# Fitting a minibinder to a PqqD family protein

The starting design is a 91-residue minibinder that lays its third and fourth helices across the strands and loops of its target, a PqqD family protein from Faecalibacterium prausnitzii.

Target sequence: MYRLSQDVIVKQRGGIYFGLNMKTGTTYEMNESQFDIVSFFKNDYHSKDELLTYLTSIYDVTSKEIEAEVDFTLNESVSVGLLIEKIAN

Starting binder sequence: SNKFNLGEVDADALIDPEIYAALLKAIEYLKQGDVDKTLEVYKKLRREKGVSLGVFDILLNRVLYKLGISVEEQRKIFDVLDKVADKFELQ

The two are predicted to dock like this:
Amino acid sequence: MYRLSQDVIVKQRGGIYFGLNMKTGTTYEMNESQFDIVSFFKNDYHSKDELLTYLTSIYDVTSKEIEAEVDFTLNESVSVGLLIEKIAN
Amino acid sequence: SNKFNLGEVDADALIDPEIYAALLKAIEYLKQGDVDKTLEVYKKLRREKGVSLGVFDILLNRVLYKLGISVEEQRKIFDVLDKVADKFELQ
Repeated sequence: MYRLSQDVIVKQRGGIYFGLNMKTGTTYEMNESQFDIVSFFKNDYHSKDELLTYLTSIYDVTSKEIEAEVDFTLNESVSVGLLIEKIAN
Repeated sequence: SNKFNLGEVDADALIDPEIYAALLKAIEYLKQGDVDKTLEVYKKLRREKGVSLGVFDILLNRVLYKLGISVEEQRKIFDVLDKVADKFELQ
């Protein structure tokens, strides 16, 4: 289960995508795919499976085709403080 | 694309004394909810310094962090800006 950090806001302005960490003053550059992934978690905790269902609904791809990239993005987003991981147990 | 890049930006390299003074004014106007005066500050920065709205967001975040403004107060400031951002991009 993942959620956007409450210290972070994500924005799109004129074709650029970025996040602002209000606690650290850090700016994160993103591409559109990264922005779509991070924005999915903006308002609540969601699972990776829910994200894969969403992404395959808006892109002509299967979960198998994108799962490695999704895993990498989720792990990196947690590592840099964009997302917070909650263990479902 | 398949490339995920979560890099960091050095916003401090973009701030000169005139930009910093303007950002302080914008912060005060945003705290007051004075979106029209905020727009005037942004338009001057865009015209005279080439500051895009995205760069304006980035520089505001950096200055607010340096001033020690709480996350809660920063969120209120950015909420005000976000409500009118489409208007700012069109003007």

The binder's Asp57 and Asp82 form salt bridges with target Lys11 and Arg13, while its Ile58 and Phe78 cover a hydrophobic patch around target Ile9, Phe18 and Leu20. Binder Tyr65, Val71, Gln74 and Arg75 gather around the target's turn from Met22 to Gly25.

Every structure here is modelled, and every binding outcome is a prediction drawn from such models, not a measurement. Each step edits the best design so far, and only an improvement is carried forward. Residues belong to the binder unless marked as the target's.

## Helix 3 and the N-terminal loop

Q: Is a variant with Leu6 to Val and Asp57 to Lys likely to gain or lose affinity?

A: It is likely to lose a great deal. No reliable bound structure emerges, so there are no new contacts to read. Charge repulsion is a plausible cause, since lysine replaces an acid paired with target Lys11 and Arg13. Leu6 only grazes target Glu29 beforehand, but its edit may contribute.

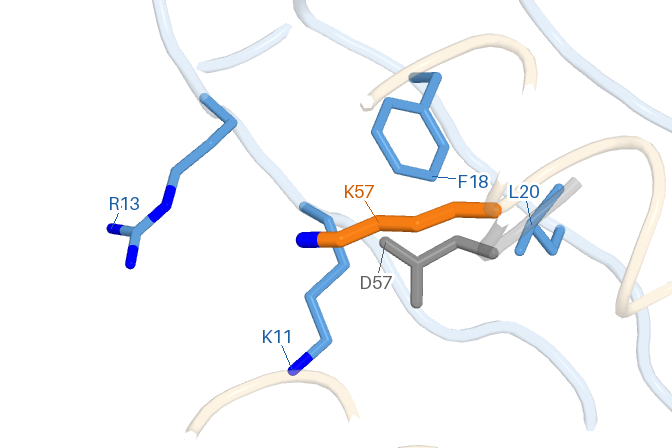
Asp57 to Lys, with the old side chain gray, the new one orange, and target Lys11, Arg13, Phe18 and Leu20 blue. Throughout, dashed lines are the polar contacts of just the one model drawn; only those that persist from model to model count as bonds in the text.

Q: Is the binder worse after Phe4 to Leu and Leu14 to Met?

A: No, it is predicted to bind better, and both edits are kept. Phe4 has no lasting contact, whereas Leu4 rests against target Gln34, Thr73 and Glu76. Position 14 stays off the interface, so the loop's new foothold is the likelier explanation, though neither edit is tested alone.

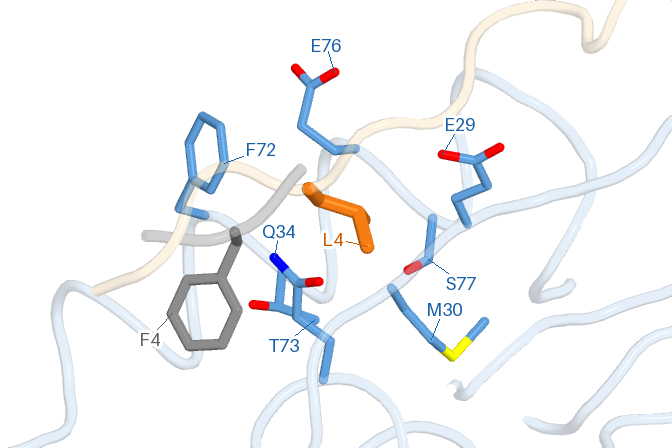
Phe4 to Leu beside target Gln34, Thr73 and Glu76.

## Along helix 4

Q: If built, would a variant with Lys3 to Arg, Gln74 to Tyr and Arg75 to Glu beat the best design so far?

A: Probably not; it is predicted to fall far short. Arg3, like the lysine, only brushes the target, and Tyr74 preserves the contacts with target Met22. Glu75, however, loses arginine's hydrogen bond to the target's Gln6 backbone and its packing against target Met22. Leu6, Val9 and Phe78 also lose contacts.

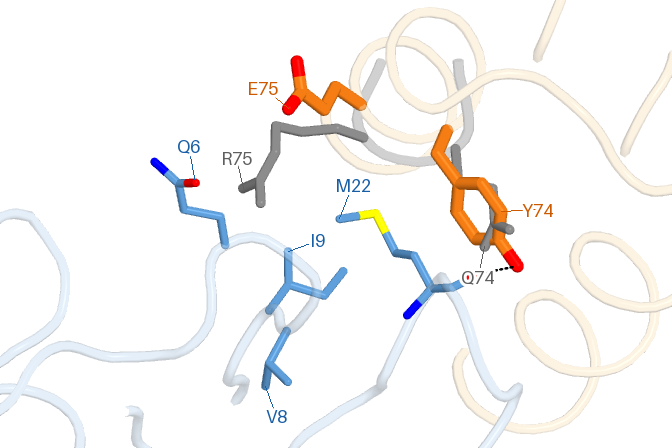
Gln74 to Tyr and Arg75 to Glu near target Gln6 and Met22.

Q: Would Ser1 to Tyr with Arg75 to Leu be expected to raise or lower affinity?

A: The pair is expected to lower it. Position 1 makes no stable contact either way. Leu75 still lies against target Met22, but its side chain cannot donate a hydrogen bond to the target's Gln6 backbone. Both replacements of Arg75 lose that bond, which suggests it matters.

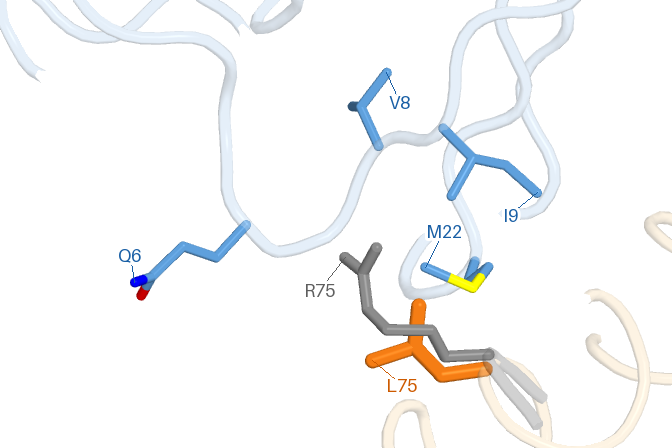
Arg75 to Leu with target Gln6, Val8, Ile9 and Met22.

Q: Do Gly54 to Ser, Gln74 to Val and Asp82 to Tyr make a worse binder?

A: Yes, predicted binding is weaker. Ser54 adds packing against target Arg13 and Phe18, but Val74 drops the hydrogen bond to the target's Met22 backbone. Tyr82 touches target Ile9, Lys11 and Arg13 without the charge needed for salt bridges, and Leu6 and Val9 lose contacts. The added packing apparently cannot cover these losses.

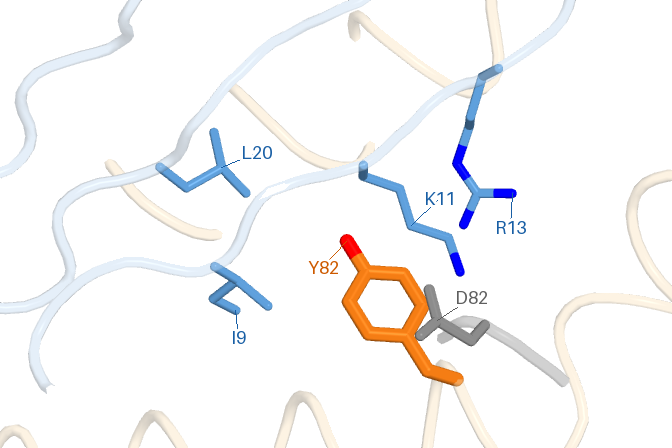
Asp82 to Tyr among target Ile9, Lys11 and Arg13.

## Where helix 3 crosses the target's strands

Q: Would a design carrying Leu4 to Gly, Gly54 to Ala and Asp57 to Tyr outperform the best design so far?

A: Most likely, yes, and all three edits carry forward. Ala54's methyl group meets target Ile16 and Phe18. Tyr57 gives up the salt bridges but spreads across target Lys11, Arg13, Phe18 and Leu20 and hydrogen-bonds to that arginine, which now also pairs with binder Asp86 and Glu89. Gly4 loses leucine's contacts, while Leu6 reaches target Gln34. The gain may come from covering hydrophobic surface while other acids balance the target's charge.

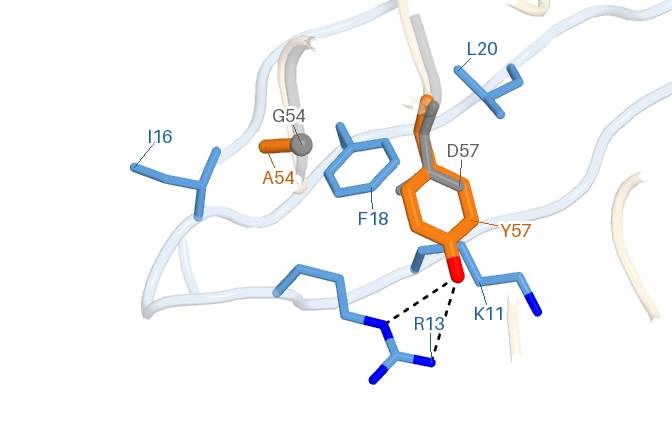
Asp57 to Tyr and Gly54 to Ala with target Lys11, Arg13, Ile16, Phe18 and Leu20.

Q: Is affinity likely to rise or fall with Leu6 to Arg, Asn61 to Asp and Ala85 to Glu?

A: It is likely to fall sharply. Arg6 leaves leucine's pocket among target Gln34, Glu76, Ser77 and Leu82, and Gly7 loses its backbone hydrogen bond with target Glu29. Asp61, lacking asparagine's donor group, no longer bonds to the target's Asn21 backbone. Glu85 gains a salt bridge to target Arg13, but Asp86 and Glu89 lose theirs. Any of these changes could contribute.

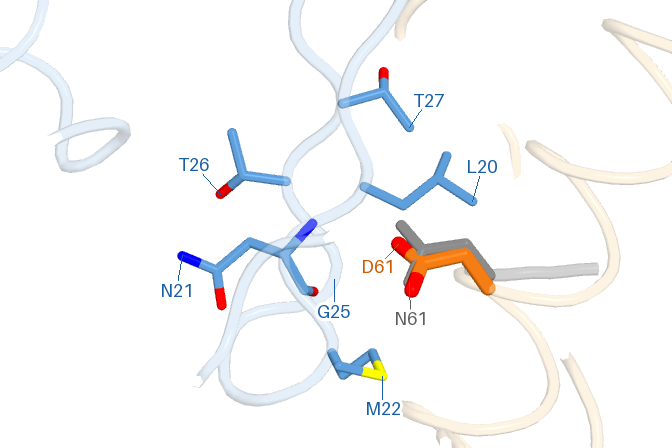
Asn61 to Asp near target Leu20 and Asn21.

Q: Is binding weaker after Asn5 to Ser, Leu59 to Met and Asn61 to Gln?

A: No, it is predicted to be about the same. Ser5 trades packing against target Phe72 for hydrogen bonding to target Glu76, and position 59 remains outside the interface. Gln61 keeps asparagine's contacts and reaches target Gly25, while Tyr65 gains a bond to the target's Thr24 backbone. Extra hydrogen bonds may add little when they replace bonds to water.

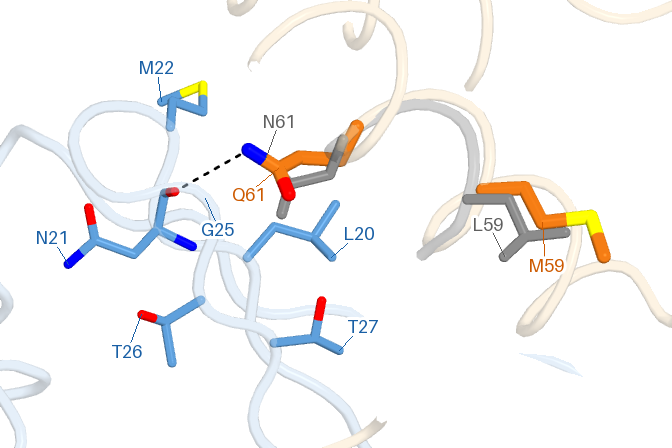
Asn61 to Gln and Leu59 to Met, with target Leu20, Asn21 and Gly25.

Q: Assuming Tyr65 to Asn and Asp82 to Trp were made, would they beat the best design so far?

A: Probably not; the prediction is far worse, and the binder cannot be placed with confidence. The edits remove a ring lying along target Lys23, Thr24 and Gly25 and an acid paired with target Lys11 and Arg13. Losing supports on both helices could explain the result.

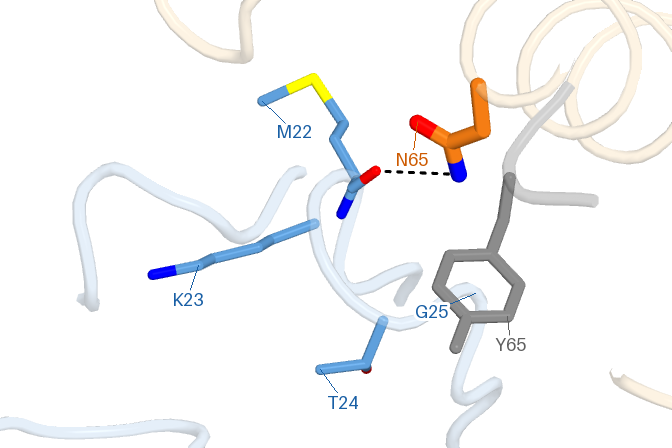
Tyr65 to Asn beside the target's turn from Met22 to Gly25.

## Around the target's strand from Gly25 to Glu29

Q: Should Gly4 to Phe with Asp86 to Glu gain or lose affinity?

A: Likely neither; predicted affinity holds. Phe4 only skims target Thr27 and Glu29, Glu86 loses the salt bridge to target Arg13, and Leu6 and Gly7 give up contacts. The contacts do not explain why these losses cost so little.

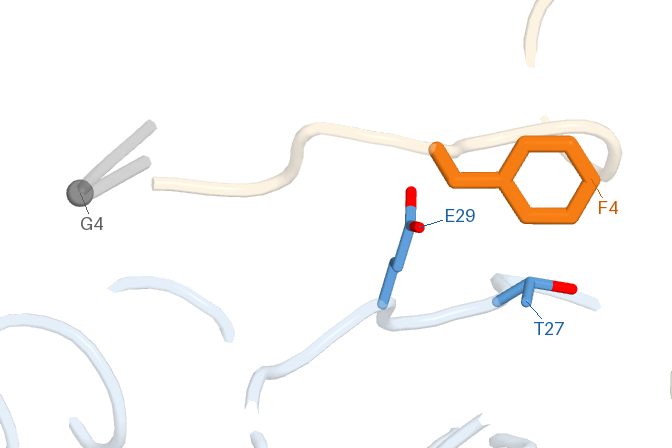
Gly4 to Phe near target Thr27 and Glu29, with the old binder laid onto the new pose.

Q: Does the design bind worse with Glu8 to Arg and Asn61 to Ser?

A: No, its modelled binding is about level. Arg8 keeps contact with target Thr26 and extends to target Tyr28 and Val80. The shorter Ser61 still touches target Leu20 but loses the bond to target Asn21. Either that bond is dispensable or the new packing offsets it.

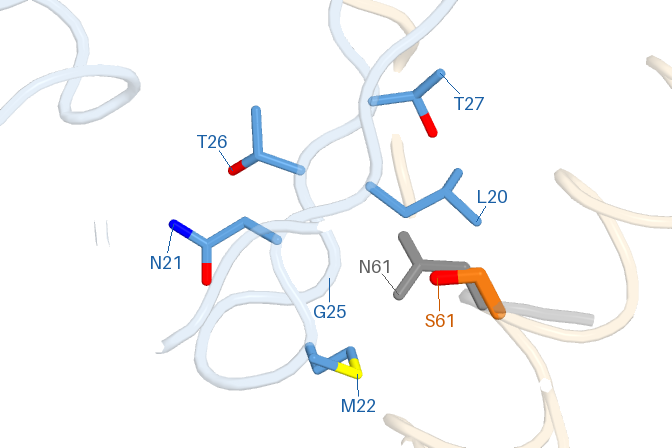
Asn61 to Ser next to target Leu20 and Asn21.

Q: Would a variant with Leu6 to Lys, Tyr57 to Trp and Ile58 to Ser surpass the best design so far?

A: Probably not; it is expected to fall short. Lys6 leaves the pocket and Gly7 loses its backbone bond, just as with arginine, suggesting that positive charge fits poorly there. Trp57 covers target Phe18 and Leu20 but loses target Lys11 and Arg13. New hydrogen bonds from Ser58 to target Thr27 and from Asn61 to target Thr26 apparently do not compensate.

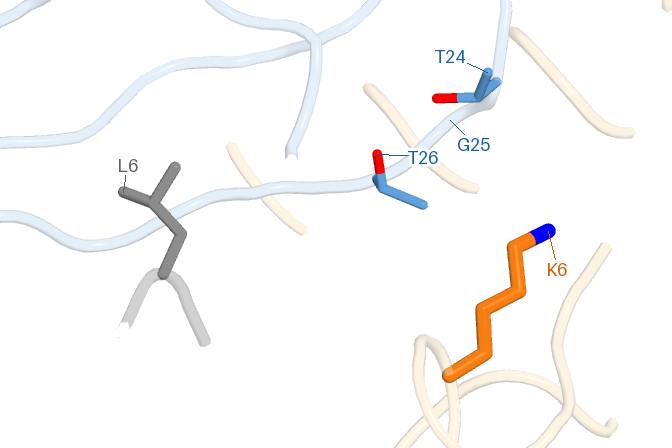
Leu6 to Lys with target Thr24, Gly25 and Thr26, the old binder overlaid on the new pose.

Q: Which way is affinity likely to move with Gly7 to Asn and Arg62 to Leu?

A: It is predicted to stay about where it is. Position 7 bonds to target Glu29 backbone to backbone, and asparagine can do that as glycine does. Position 62 only brushes the target around Gly25 in either form.

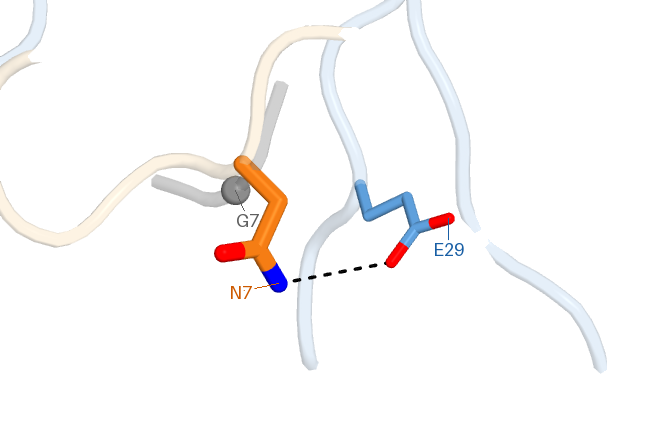
Gly7 to Asn beside target Glu29.

Q: Is the binder any worse after Leu6 to Tyr and Val9 to Ala?

A: No, predicted binding is much the same. Tyr6 keeps leucine's contacts, adds target Met30 and Val80, and hydrogen-bonds to target Ser77. Ala9 preserves the backbone bond with target Thr27, while Glu8 and Ala11 gain packing. The pocket seems to accept a ring without clearly rewarding it.

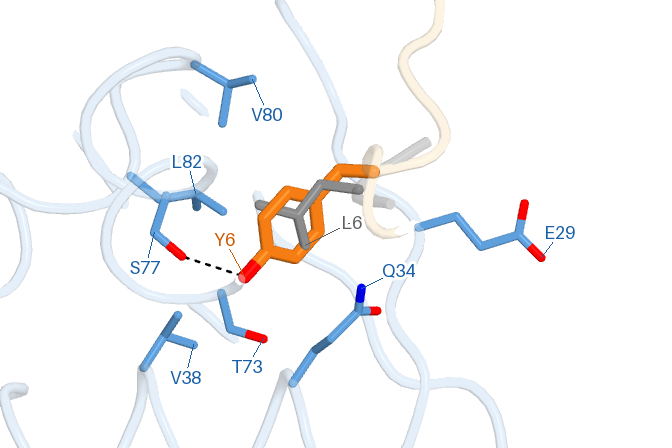
Leu6 to Tyr among target Gln34, Ser77, Val80 and Leu82.

## The target's Met22 turn and Gln34 pocket

Q: If made together, would Tyr65 to Glu, Gln74 to Leu and Glu89 to Ala beat the best design so far?

A: Probably not; computed binding is weaker. Glu65 loses the ring's contact with target Lys23, and Leu74 touches target Met22 without a hydrogen bond. Ala89 cannot form a salt bridge with target Arg13, and Asp86 loses its bridge too. The cost cannot be assigned to one edit.

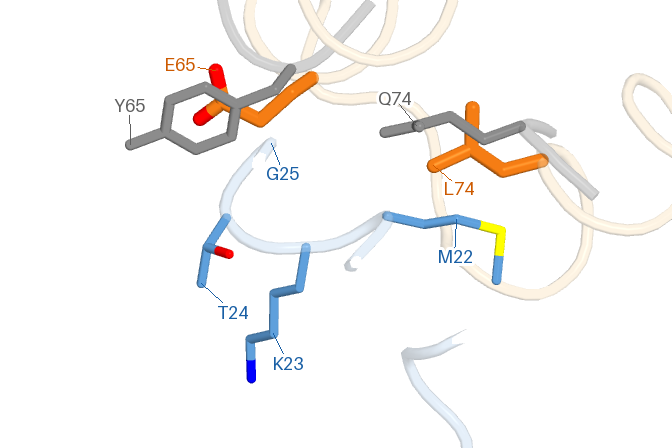
Tyr65 to Glu and Gln74 to Leu around target Met22, Lys23, Thr24 and Gly25.

Q: Are Leu6 to Phe and Tyr65 to Phe likely to strengthen or weaken binding?

A: Likely neither; affinity is expected to hold. Phe6 occupies the pocket and also reaches target Tyr28, Met30 and Val38. Phe65 retains tyrosine's packing along target Lys23 to Gly25, suggesting that the ring matters more there than the hydroxyl.

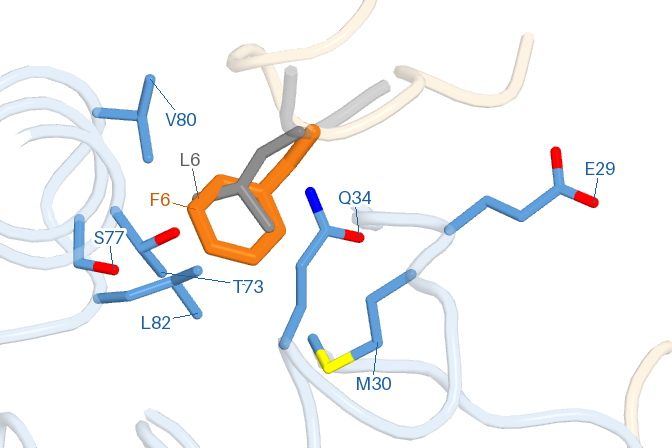
Leu6 to Phe among target Met30, Gln34, Ser77 and Leu82.

Q: Is the design a worse binder with Leu6 to Tyr, Tyr57 to Phe and Asp82 to Trp?

A: Yes, it is predicted to be far worse, with no dependable bound structure. Tyr6 is tolerated in an earlier step, so suspicion falls on the other edits. Phe57 lacks the hydroxyl available to bond with target Arg13, and Trp82 again puts bulk where an acid pairs with target Lys11 and Arg13.

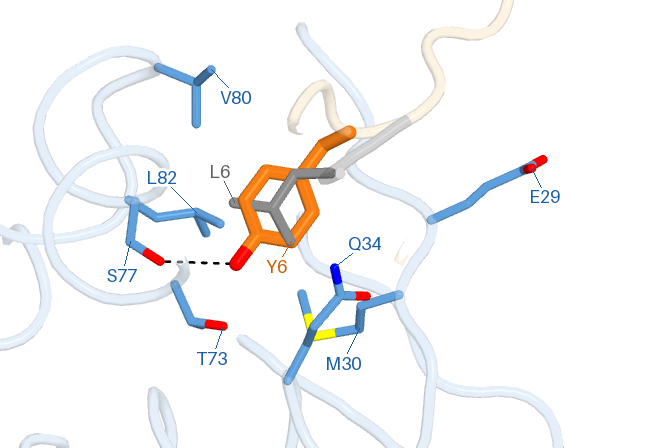
Leu6 to Tyr with target Met30, Gln34, Ser77 and Val80.

Q: Would a variant built with Ile19 to Thr and Gln74 to Ser outdo the best design so far?

A: Most likely, yes, so both edits are kept. Position 19, in helix 1, has no persistent target contact before or after. Ser74 still touches target Met22 but loses the hydrogen bond to its backbone. Elsewhere, Leu6 gains target Met30, Glu8 gains target Tyr28, and Asn61 bonds to the target's Thr26 backbone. The edited residues' own contacts do not explain the gain; the binder may settle a little differently.

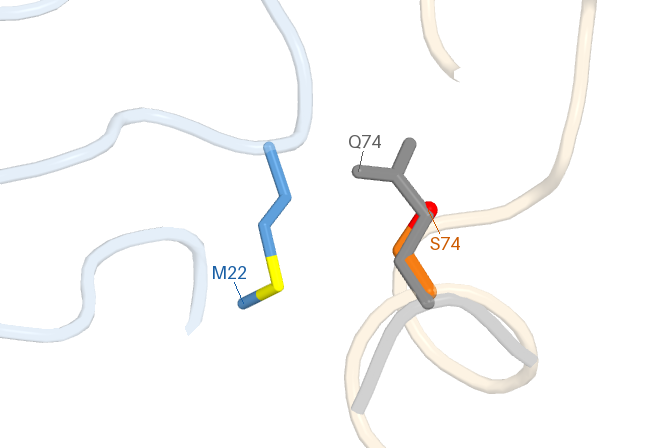
Gln74 to Ser beside target Met22.

## The whole interface

That step gives the best design overall, predicted to bind far better than the start, with a confidently modelled interface. It carries Phe4 to Gly (by way of Leu), Leu14 to Met, Ile19 to Thr, Gly54 to Ala, Asp57 to Tyr and Gln74 to Ser.

Final binder sequence: SNKGNLGEVDADAMIDPETYAALLKAIEYLKQGDVDKTLEVYKKLRREKGVSLAVFYILLNRVLYKLGISVEESRKIFDVLDKVADKFELQ

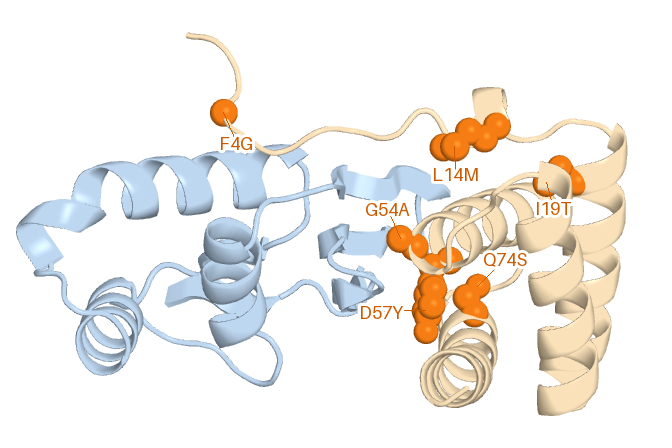
The final complex, with the target pale blue, the binder pale orange, and side chains that differ from the start as orange spheres.

Because the edits come in groups, the preferences of single positions are inferences. Over target Ile16, Phe18 and Leu20, the predictions favor a small Ala54 and an aromatic Tyr57, which also hydrogen-bonds to target Arg13, with Ile58 and Phe78 packing nearby. They favor acids facing target Lys11 and Arg13, especially Asp82.

Around the target's Met22 turn, they favor a ring at position 65 and Arg75 reaching the target's Gln6 backbone. Serine suffices at position 74, and the neutral polar Asn, Gln and Ser all appear acceptable at 61. In the N-terminal loop, position 6 suits Leu, Phe or Tyr in the pocket by target Gln34 and Leu82, while positions 7 and 9 pair with the target's strand through their backbones and allow some variation.

The predictions argue against positive charge at positions 6 and 57, acids at 61, 65 and 75, and bulky aromatics in place of Asp82.